Side-chain swaps in an antibody against a viral Rep endonuclease

A lone phenylalanine, set in a loop, was the most distinctive residue of this site on the target, the endonuclease domain of the replication-associated protein of Mungbean yellow mosaic virus. Every structure and outcome here was computed, and none was measured in a laboratory.

Target sequence: AINAKNYFLTYPRCPLTKEDVLEQLLALSTPVNKKFIRVCRELHEDGEPHLHVLLQFEGKLQTKNERFFDLVSPTRSTHYHPNIQAAKSASDVKSYMDKDGDVLDHGSF

Starting antibody Fv: VH: QVQLVQSGAEVKKPGASVKVSCKAFGYPFTHYDMHWVRQAPGQGLEWVGWIKNGDDKTNYAQKFQGRVTMTRDTSISTAYMELSRLRSDDTAVYYCARAYSNSSLLNIWGQGTMVTVSS VL: DIQMTQSPSSVSASVGDRVTIACRASESKNVQVNWYQQRPGKAPQLLIYANSHLRSGVPSRFSGSGSGTDFTLTINSLQPEDFATYYCQQGKKKPATFGGGTKLEIK

Predicted structure:
């Protein structure tokens, strides 16, 4: 279980657009309000698209369900399950995600 | 194409029941919740209720408690809304609308089903 | 329940005009606003989610803004297809509640 304000999510081999990802994450019902979301899309070394998300809440969110942040394909039965980490330094994670410039933001950091 | 196709218009007498169907196409039906929203002639949108994917738990607006039942048949990708003890003020277009799990963001809407209640 | 108050109830405008529609929530916590367009005789369609994000395929002349209790939908340079009724909706809590609607008519 994680209890944190800042989450770093990694969706390996995920072909969703940044807009699809943001729409689903903003639609997700959370007991604590979302403050800031950055979605970053990058190509992995094998050419496969990966998605990274910095998700900041206005207070601590406790997660016990490993599937809480799963995303769905708009047309297929596929679920995209992320690696979920608490971000020790949200600003360091945010800066790391700027490397390729392919980001989509929601809210204020 | 992703779409929701609803059953045809119904004319009912007061006291009767109506069951409206909503068949989903082009997406994994079991991954999304289904909401129902109605619109009386010349009026705004009114939320009726919701059925959750997976466990089929329901939540209904207070004014419909005891008169509405929402169900699904996942084998044919179809959601249903049944409204009983109809009154003339239940005359409305009834829409099904898709949402992500545990969300009220209604991203795909059916074409609507007109239900007319008259003596 | 969170009540959504929408104004004006109708507005008359010409092609090319800029129109702003307001929506006010009865409380400021846990409110996020979605906007729907309903053309005459058609089902509503999602335009904007989470206050300001355009749904894929929605023209850039539409924009949304706001926070707390006050939210707006703005349409720049109206087109003939924009004459419709617009609804705001808070979707964070159940029951999901809609504003009363704003009918945008051609002048």
């Amino acid at each position: 279980a994680i209890n944190a304000k800042n989450y770093f999510l990694t969706y390996p081999r995920c072909p969703l657009t940044k807009e699809d990802v943001l729409e689903q994450l903003l639609a997700l019902s959370t007991p604590v309000n979302k403050k800031f979301i950055r979605v970053c899309r990058e190509l992995h070394e094998d050419g496969e698209p990966h998605l990274h998300v910095l998700l900041q809440f206005e207070g601590k969110l406790q997660t016990k369900n490993e599937r809480f942040f799963d995303l769905v394909s708009p047309t297929r039965s596929t679920h995209y399950h992320p690696n979920i980490q608490a971000a020790k330094s949200a600003s360091d994670v945010k800066s790391y995600m700027d490397k390729d410039g392919d980001v989509l933001d929601h809210g204020s950091f | 194409q992703v779409q929701l196709v609803q059953s045809g218009a119904e004319v009912k007498k007061p006291g009767a029941s109506v069951k409206v169907s909503c068949k989903a196409f082009g997406y994994p039906f079991t991954h999304y919740d289904m909401h129902w929203v109605r619109q009386a002639p010349g009026q705004g949108l009114e939320w009726v209720g919701w059925i959750k994917n997976g466990d089929d738990k329901t939540n209904y607006a207070q004014k419909f408690q005891g008169r509405v039942t929402m169900t699904r048949d996942t084998s044919i990708s179809t959601a249903y809304m049944e409204l009983s003890r109809l009154r003339s003020d239940d005359t409305a277009v009834y829409y099904c609308a898709r949402a992500y799990s545990n969300s009220s963001l209604l991203n795909i809407w059916g074409q609507g089903t007109m239900v007319t209640v008259s003596s | 329940d969170i009540q959504m108050t929408q104004s004006p109830s109708s507005v008359s405008a010409s092609v090319g005009d800029r129109v702003t529609i307001a929506c006010r929530a009865s409380e400021s916590k846990n409110v996020q606003v979605n906007w729907y367009q309903q053309r005459p005789g058609k089902a509503p369609q999602l335009l904007i989610y989470a206050n300001s994000h355009l749904r894929s395929g929605v023209p850039s002349r539409f924009s949304g803004s706001g926070s707390g209790t006050d939210f707006t939908l703005t349409i720049n340079s109206l087109q003939p297809e924009d004459f419709a009724t617009y609804y705001c909706q808070q979707g964070k809590k159940k029951p999901a509640t809609f504003g009363g609607g704003t009918k945008l008519e051609i002048k």

Numbering ran sequentially along each chain. Antibody residues are labelled heavy-chain or light-chain, and all others belong to the target.

The first variant combined heavy-chain His31Ser and Tyr32Phe in CDR-H1. The starting antibody, the initial working design, had no reliable placement on the target, so the old contacts were unknown. Modelled in complex, the variant seemed no different as a binder, and its placement stayed uncertain.

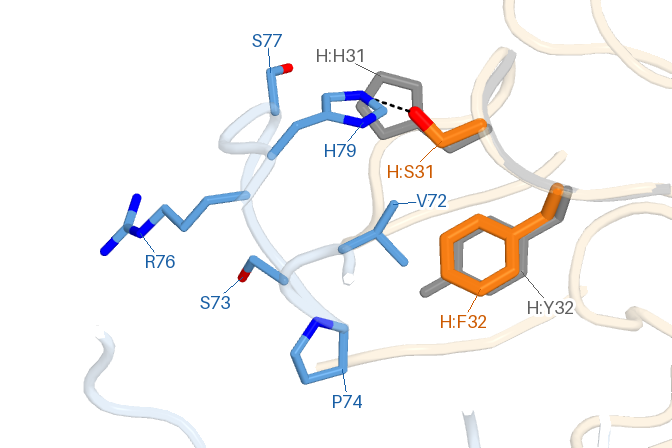
Heavy-chain His31Ser and Tyr32Phe with Val72, Ser73 and His79, old side chains in gray, new in orange and target residues in blue. The close-ups each come from a single predicted structure, whose polar contacts are dashed; the text goes by what most predictions agree on, which may be fewer bonds.

Heavy-chain Tyr100Asn and Leu105Phe changed CDR-H3, where the contacts were equally unknown. Predicted engagement with the target faded. No trustworthy pose emerged to explain why.

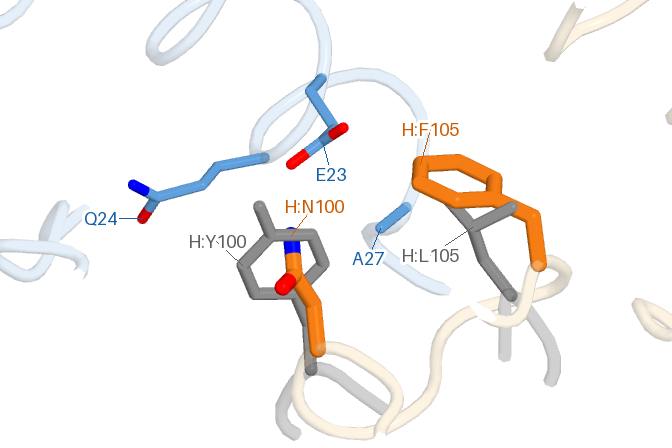
Heavy-chain Tyr100Asn and Leu105Phe with Glu23, Gln24 and Ala27.

Heavy-chain Tyr32Ile and Tyr100Thr came with light-chain His53Met and Lys92Ser, again at positions without known partners. For predicted binding, the set was detrimental. It removed aromatic rings and a charge, but the pose remained too doubtful to assign a cause.

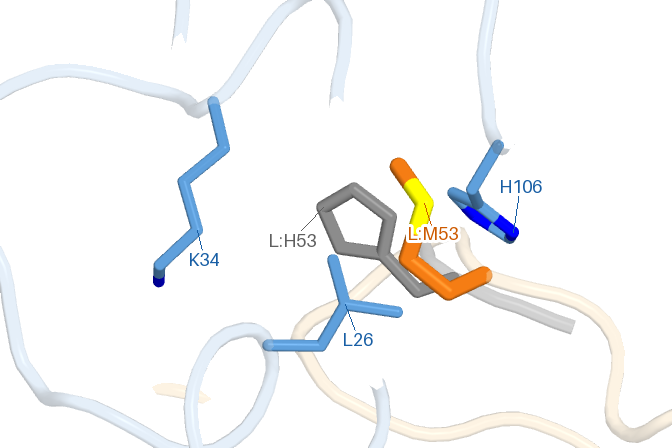
Light-chain His53Met with Leu26, Lys34 and His106, the old binder laid onto the new pose.

Heavy-chain Gly54Glu put an acid in CDR-H2, replacing a glycine with no established contacts. Computed binding surpassed that of the start, and this became the working design. The glutamate had no steady target partner, so direct contact did not explain the gain.

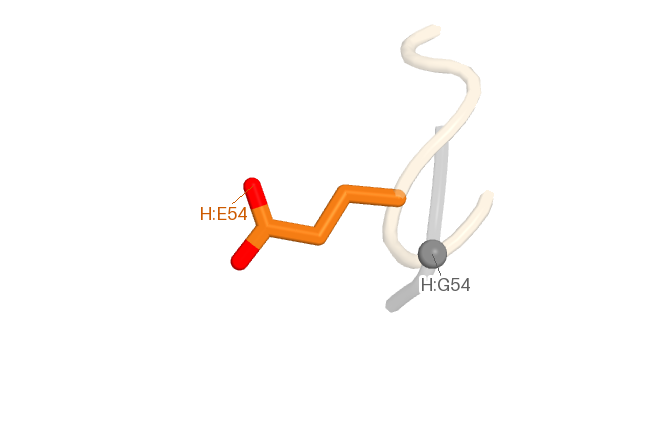
Heavy-chain Gly54Glu, with no target residue close enough to draw.

Next came heavy-chain His31Ser and Asn102Tyr with light-chain Asn30Asp and Lys92Arg. The heavy-chain histidine had rested on Val72, Ser77 and His79, and the asparagine had grazed Ser29. The light-chain asparagine had brushed Asn33, to which the lysine hydrogen-bonded while lying near the like-charged Lys34. As modelled, the variant seemed a weaker binder. The aspartate bonded to Asn33, but the serine made only glancing contact, the tyrosine found no steady partner and the arginine stayed near Lys34. Reduced packing may have contributed, as may a lost salt bridge between light-chain Arg55 and Glu23.

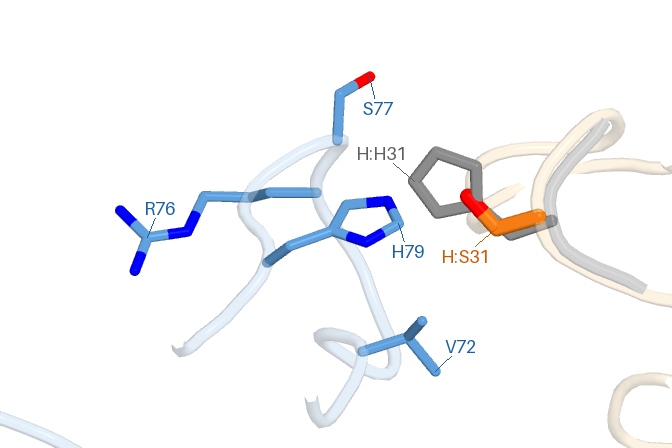
Heavy-chain His31Ser with Val72, Ser77 and His79.

Heavy-chain Ser101Pro, Asn102Tyr and Ser104Leu were then combined with light-chain Lys92Arg. Neither serine had held a steady contact, the asparagine had grazed Ser29, and the lysine had bonded to Asn33. Predicted engagement intensified greatly, and all four swaps entered the working design.

The pose shifted. Heavy-chain Pro101 lay against Val72, while heavy-chain Tyr102 met Phe68 and hydrogen-bonded to Asn65. The backbones of heavy-chain Tyr102 and Leu104 bonded to Ser29, and light-chain Arg92 skimmed that same loop. Elsewhere, heavy-chain Pro28 reached Pro74 and heavy-chain Glu54 formed a salt bridge with Arg67. The tyrosine and arginine had also appeared in the previous variant, so the proline or leucine plausibly shaped CDR-H3 to make use of the ring, although no swap was isolated.

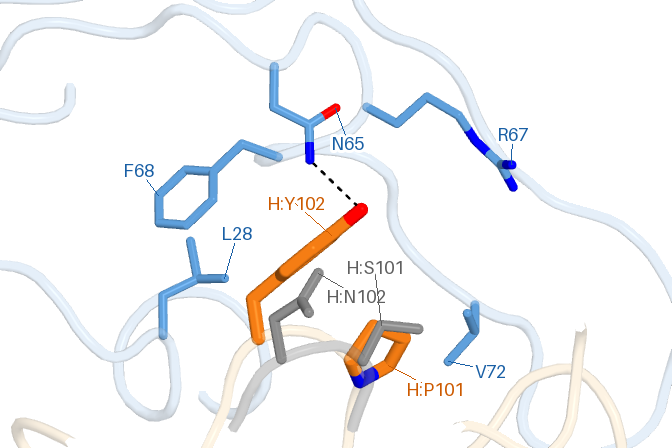
Heavy-chain Asn102Tyr and Ser101Pro with Asn65, Phe68 and Val72, the old binder laid onto the new pose.

Heavy-chain Pro28Gly was paired with light-chain Asn30Asp. The proline had lain against Pro74, Thr75 and Arg76, and the asparagine had bonded to the backbone from Pro31 to Asn33. For predicted binding, the pair was neutral and was not kept. Glycine made only light contact, while aspartate stayed against its loop and bonded to Asn33. New bonds elsewhere, including heavy-chain His31 to Ser77, may have compensated.

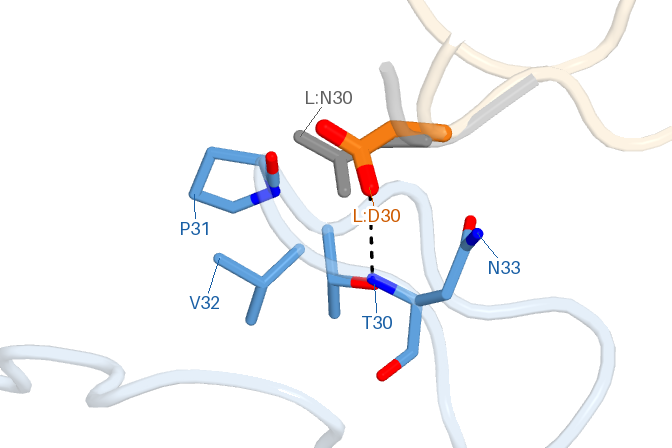
Light-chain Asn30Asp with Pro31, Val32 and Asn33.

Heavy-chain His31Ser and Leu104Pro accompanied light-chain Asn30Asp and His53Tyr. The old residues had touched, respectively, the patch around Val72 and His79, Ser29, the Pro31 to Asn33 stretch, and Leu26. Computed binding resembled that of the working design, which stayed. Proline, lacking a backbone NH, lost the bond to Ser29, and serine and aspartate kept only some packing. The tyrosine added packing and a hydrogen bond with His106, perhaps balancing those losses.

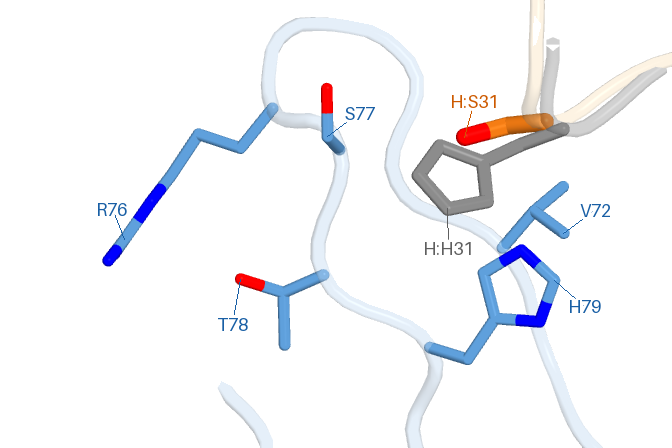
Heavy-chain His31Ser with Val72, Ser77 and His79.

Heavy-chain Tyr102Gln and light-chain Asn30Ile replaced the ring on Phe68 and the amide bonded along Pro31 to Asn33. The modelled variant seemed a far weaker binder. Glutamine still reached Ser29, Asn65 and Phe68, but isoleucine only brushed Asn33, and the Arg67 salt bridge disappeared. The cost could have come from losing aromatic surface, from offering a nonpolar side chain to polar backbone, or both.

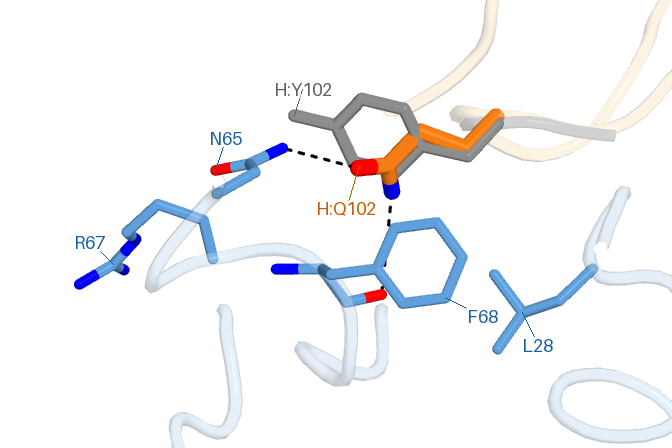
Heavy-chain Tyr102Gln with Asn65, Arg67 and Phe68.

Heavy-chain His31Asp and Tyr100Ser came with light-chain Gln32Trp and Ala50Leu. The histidine had bonded to His79, and the tyrosine had spanned Glu23, Gln24, Ala27 and Val72. The glutamine had bonded to Leu28, Thr30 and Lys34, and the alanine had touched Leu26. Engagement was predicted to fade. In a different pose, tryptophan and leucine lay on the helix around Leu26, aspartate met Pro74, and serine kept only a bond to Glu23. The added bulk probably did not repay the lost ring packing and hydrogen bonds.

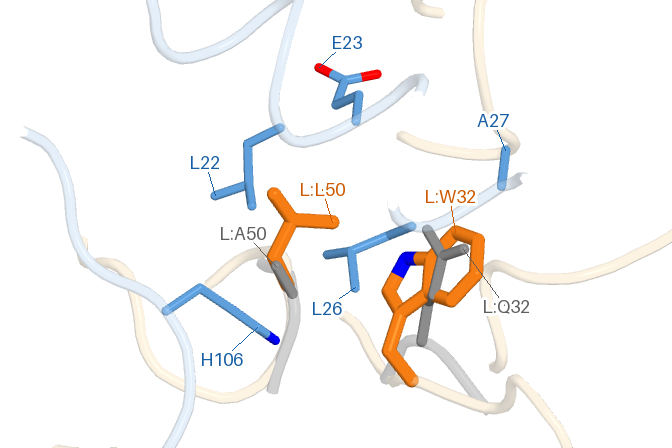
Light-chain Gln32Trp and Ala50Leu with Leu22, Leu26 and Ala27, the old binder laid onto the new pose.

Heavy-chain His31Asn and light-chain Asn30Asp changed the histidine on Val72, Ser77 and His79 and the asparagine along Pro31 to Asn33. For predicted binding, the pair was beneficial, and it joined the working design. The new asparagine kept a bond to His79 and added bonds to the backbone of Ser73 and Arg76, while aspartate bonded to both backbone and side chain of Asn33. Short polar groups plausibly suited these loops, but neither swap could be credited alone.

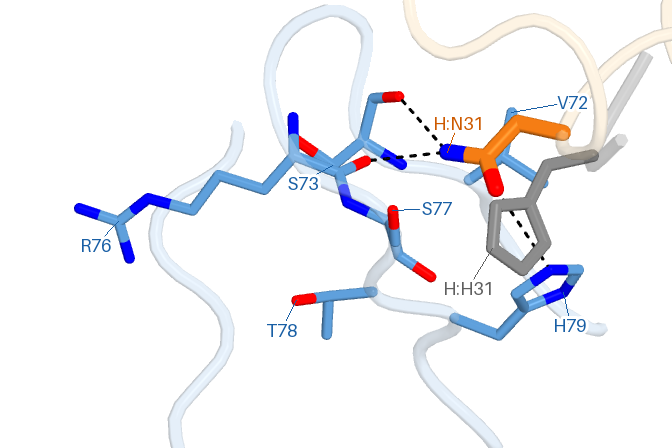
Heavy-chain His31Asn with Ser73, Arg76 and His79.

Heavy-chain Asn31Ser then removed the amide bonded to Ser73, Arg76 and His79. Computed binding resembled that of the working design, which kept asparagine. Serine touched only Val72, and the Arg67 salt bridge was lost, while heavy-chain Tyr32 picked up the Ser73 backbone. Neither the amide's bonds nor the bridge therefore appeared essential.

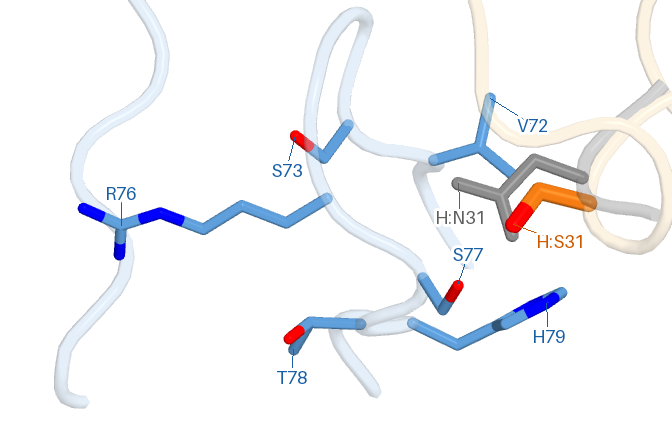
Heavy-chain Asn31Ser with Val72, Ser73 and His79.

Heavy-chain Pro28Gly and light-chain Gly91Ala altered the proline against Pro74 to Arg76 and a glycine whose backbone bonded to Ser29. In the model, the variant seemed a slightly weaker binder. Alanine preserved that bond, whereas the new glycine only skimmed the target and heavy-chain Pro101 left Val72, suggesting a cost in packing.

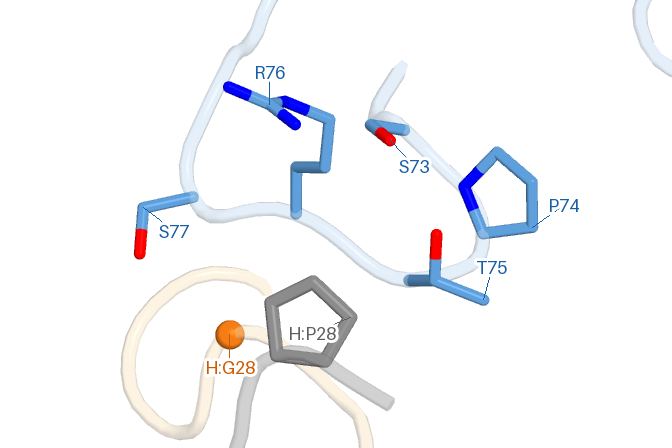
Heavy-chain Pro28Gly with Pro74, Thr75 and Arg76.

Heavy-chain Glu54Asp and Tyr102Phe shortened the acid paired with Arg67 and removed the hydroxyl from the tyrosine touching Asn65 and Phe68. Predicted engagement remained steady, and the working design stood. Aspartate kept the salt bridge, while phenylalanine retained the Phe68 packing and the backbone bond to Ser29. The hydrogen bond to Asn65 thus seemed dispensable.

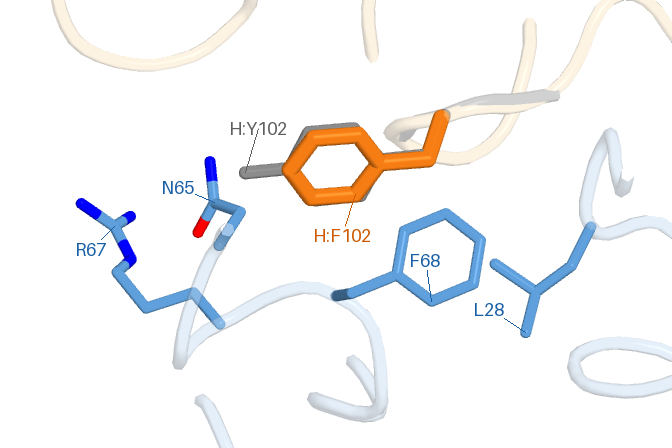
Heavy-chain Tyr102Phe with Asn65, Arg67 and Phe68.

Heavy-chain Pro28Gly was also tried alone, removing the ring from Pro74, Thr75 and Arg76. For predicted binding, it was detrimental. Glycine again made glancing contact, and heavy-chain Pro101 again lost Val72. Proline probably supplied both packing and loop rigidity, a loss that accompanying swaps or a different background may have softened earlier.

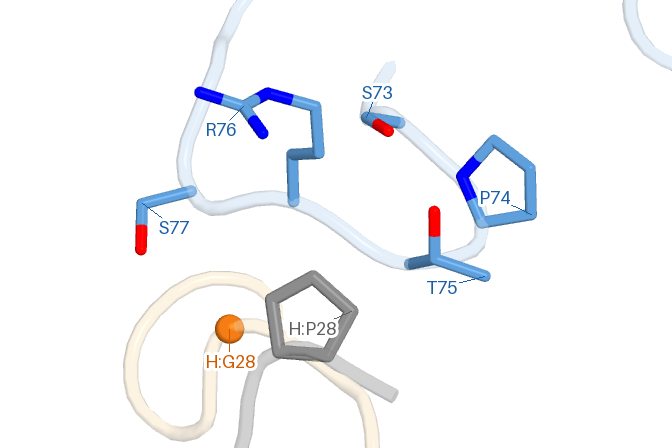
Heavy-chain Pro28Gly with the target stretch from Ser73 to Ser77.

Heavy-chain Asn31Gln, Tyr32Ile and Tyr102Phe were combined with light-chain Arg92Leu. The asparagine had bonded to Ser73, Arg76 and His79, the tyrosines had met Val72 and Phe68 respectively, and the arginine had rested on Pro31. Computed binding trailed that of the working design. Glutamine and isoleucine touched only Val72, phenylalanine stayed on Phe68, and leucine met Thr30. Heavy-chain Tyr100 lost its hold on Glu23 and Ala27, a possible cause that could not be traced to one swap.

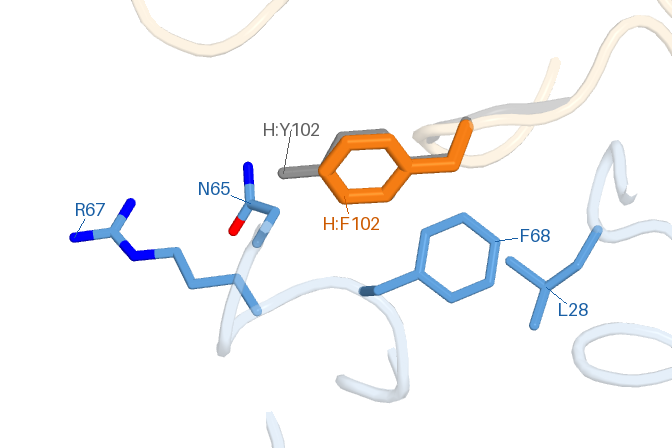
Heavy-chain Tyr102Phe with Leu28, Asn65 and Phe68.

The best design overall carried heavy-chain His31Asn, Gly54Glu, Ser101Pro, Asn102Tyr and Ser104Leu with light-chain Asn30Asp and Lys92Arg. It was predicted to bind far better than the start, through a confidently modelled interface.

Final sequence: VH: QVQLVQSGAEVKKPGASVKVSCKAFGYPFTNYDMHWVRQAPGQGLEWVGWIKNEDDKTNYAQKFQGRVTMTRDTSISTAYMELSRLRSDDTAVYYCARAYPYSLLLNIWGQGTMVTVSS VL: DIQMTQSPSSVSASVGDRVTIACRASESKDVQVNWYQQRPGKAPQLLIYANSHLRSGVPSRFSGSGSGTDFTLTINSLQPEDFATYYCQQGRKKPATFGGGTKLEIK

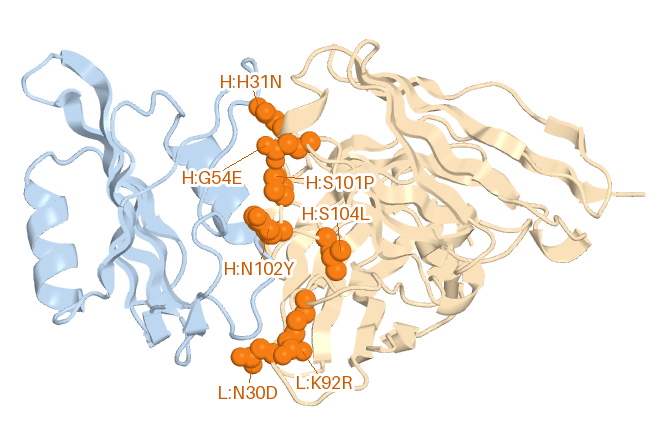
The final complex, with the target pale blue, the antibody pale orange and side chains that differ from the start as orange spheres.

The predictions favored a binder centered on CDR-H3, with heavy-chain Tyr100 across the helix from Glu23 to Ala27, heavy-chain Pro101 on Val72, a tyrosine or phenylalanine at heavy-chain 102 against Phe68, and backbone hydrogen bonds to Ser29. Around that core, they favored proline at heavy-chain 28, either acid at heavy-chain 54, and a short polar residue, asparagine or serine, at heavy-chain 31. Light-chain Asp30 and Gln32 supplied hydrogen bonds to the loop from Leu28 to Lys34. The clearest thing to avoid was glycine at heavy-chain 28. With less certainty, because the swaps came in groups, the predictions also disfavored removing the rings at heavy-chain 100 and 102 or placing bulky nonpolar side chains at light-chain 30 and 32.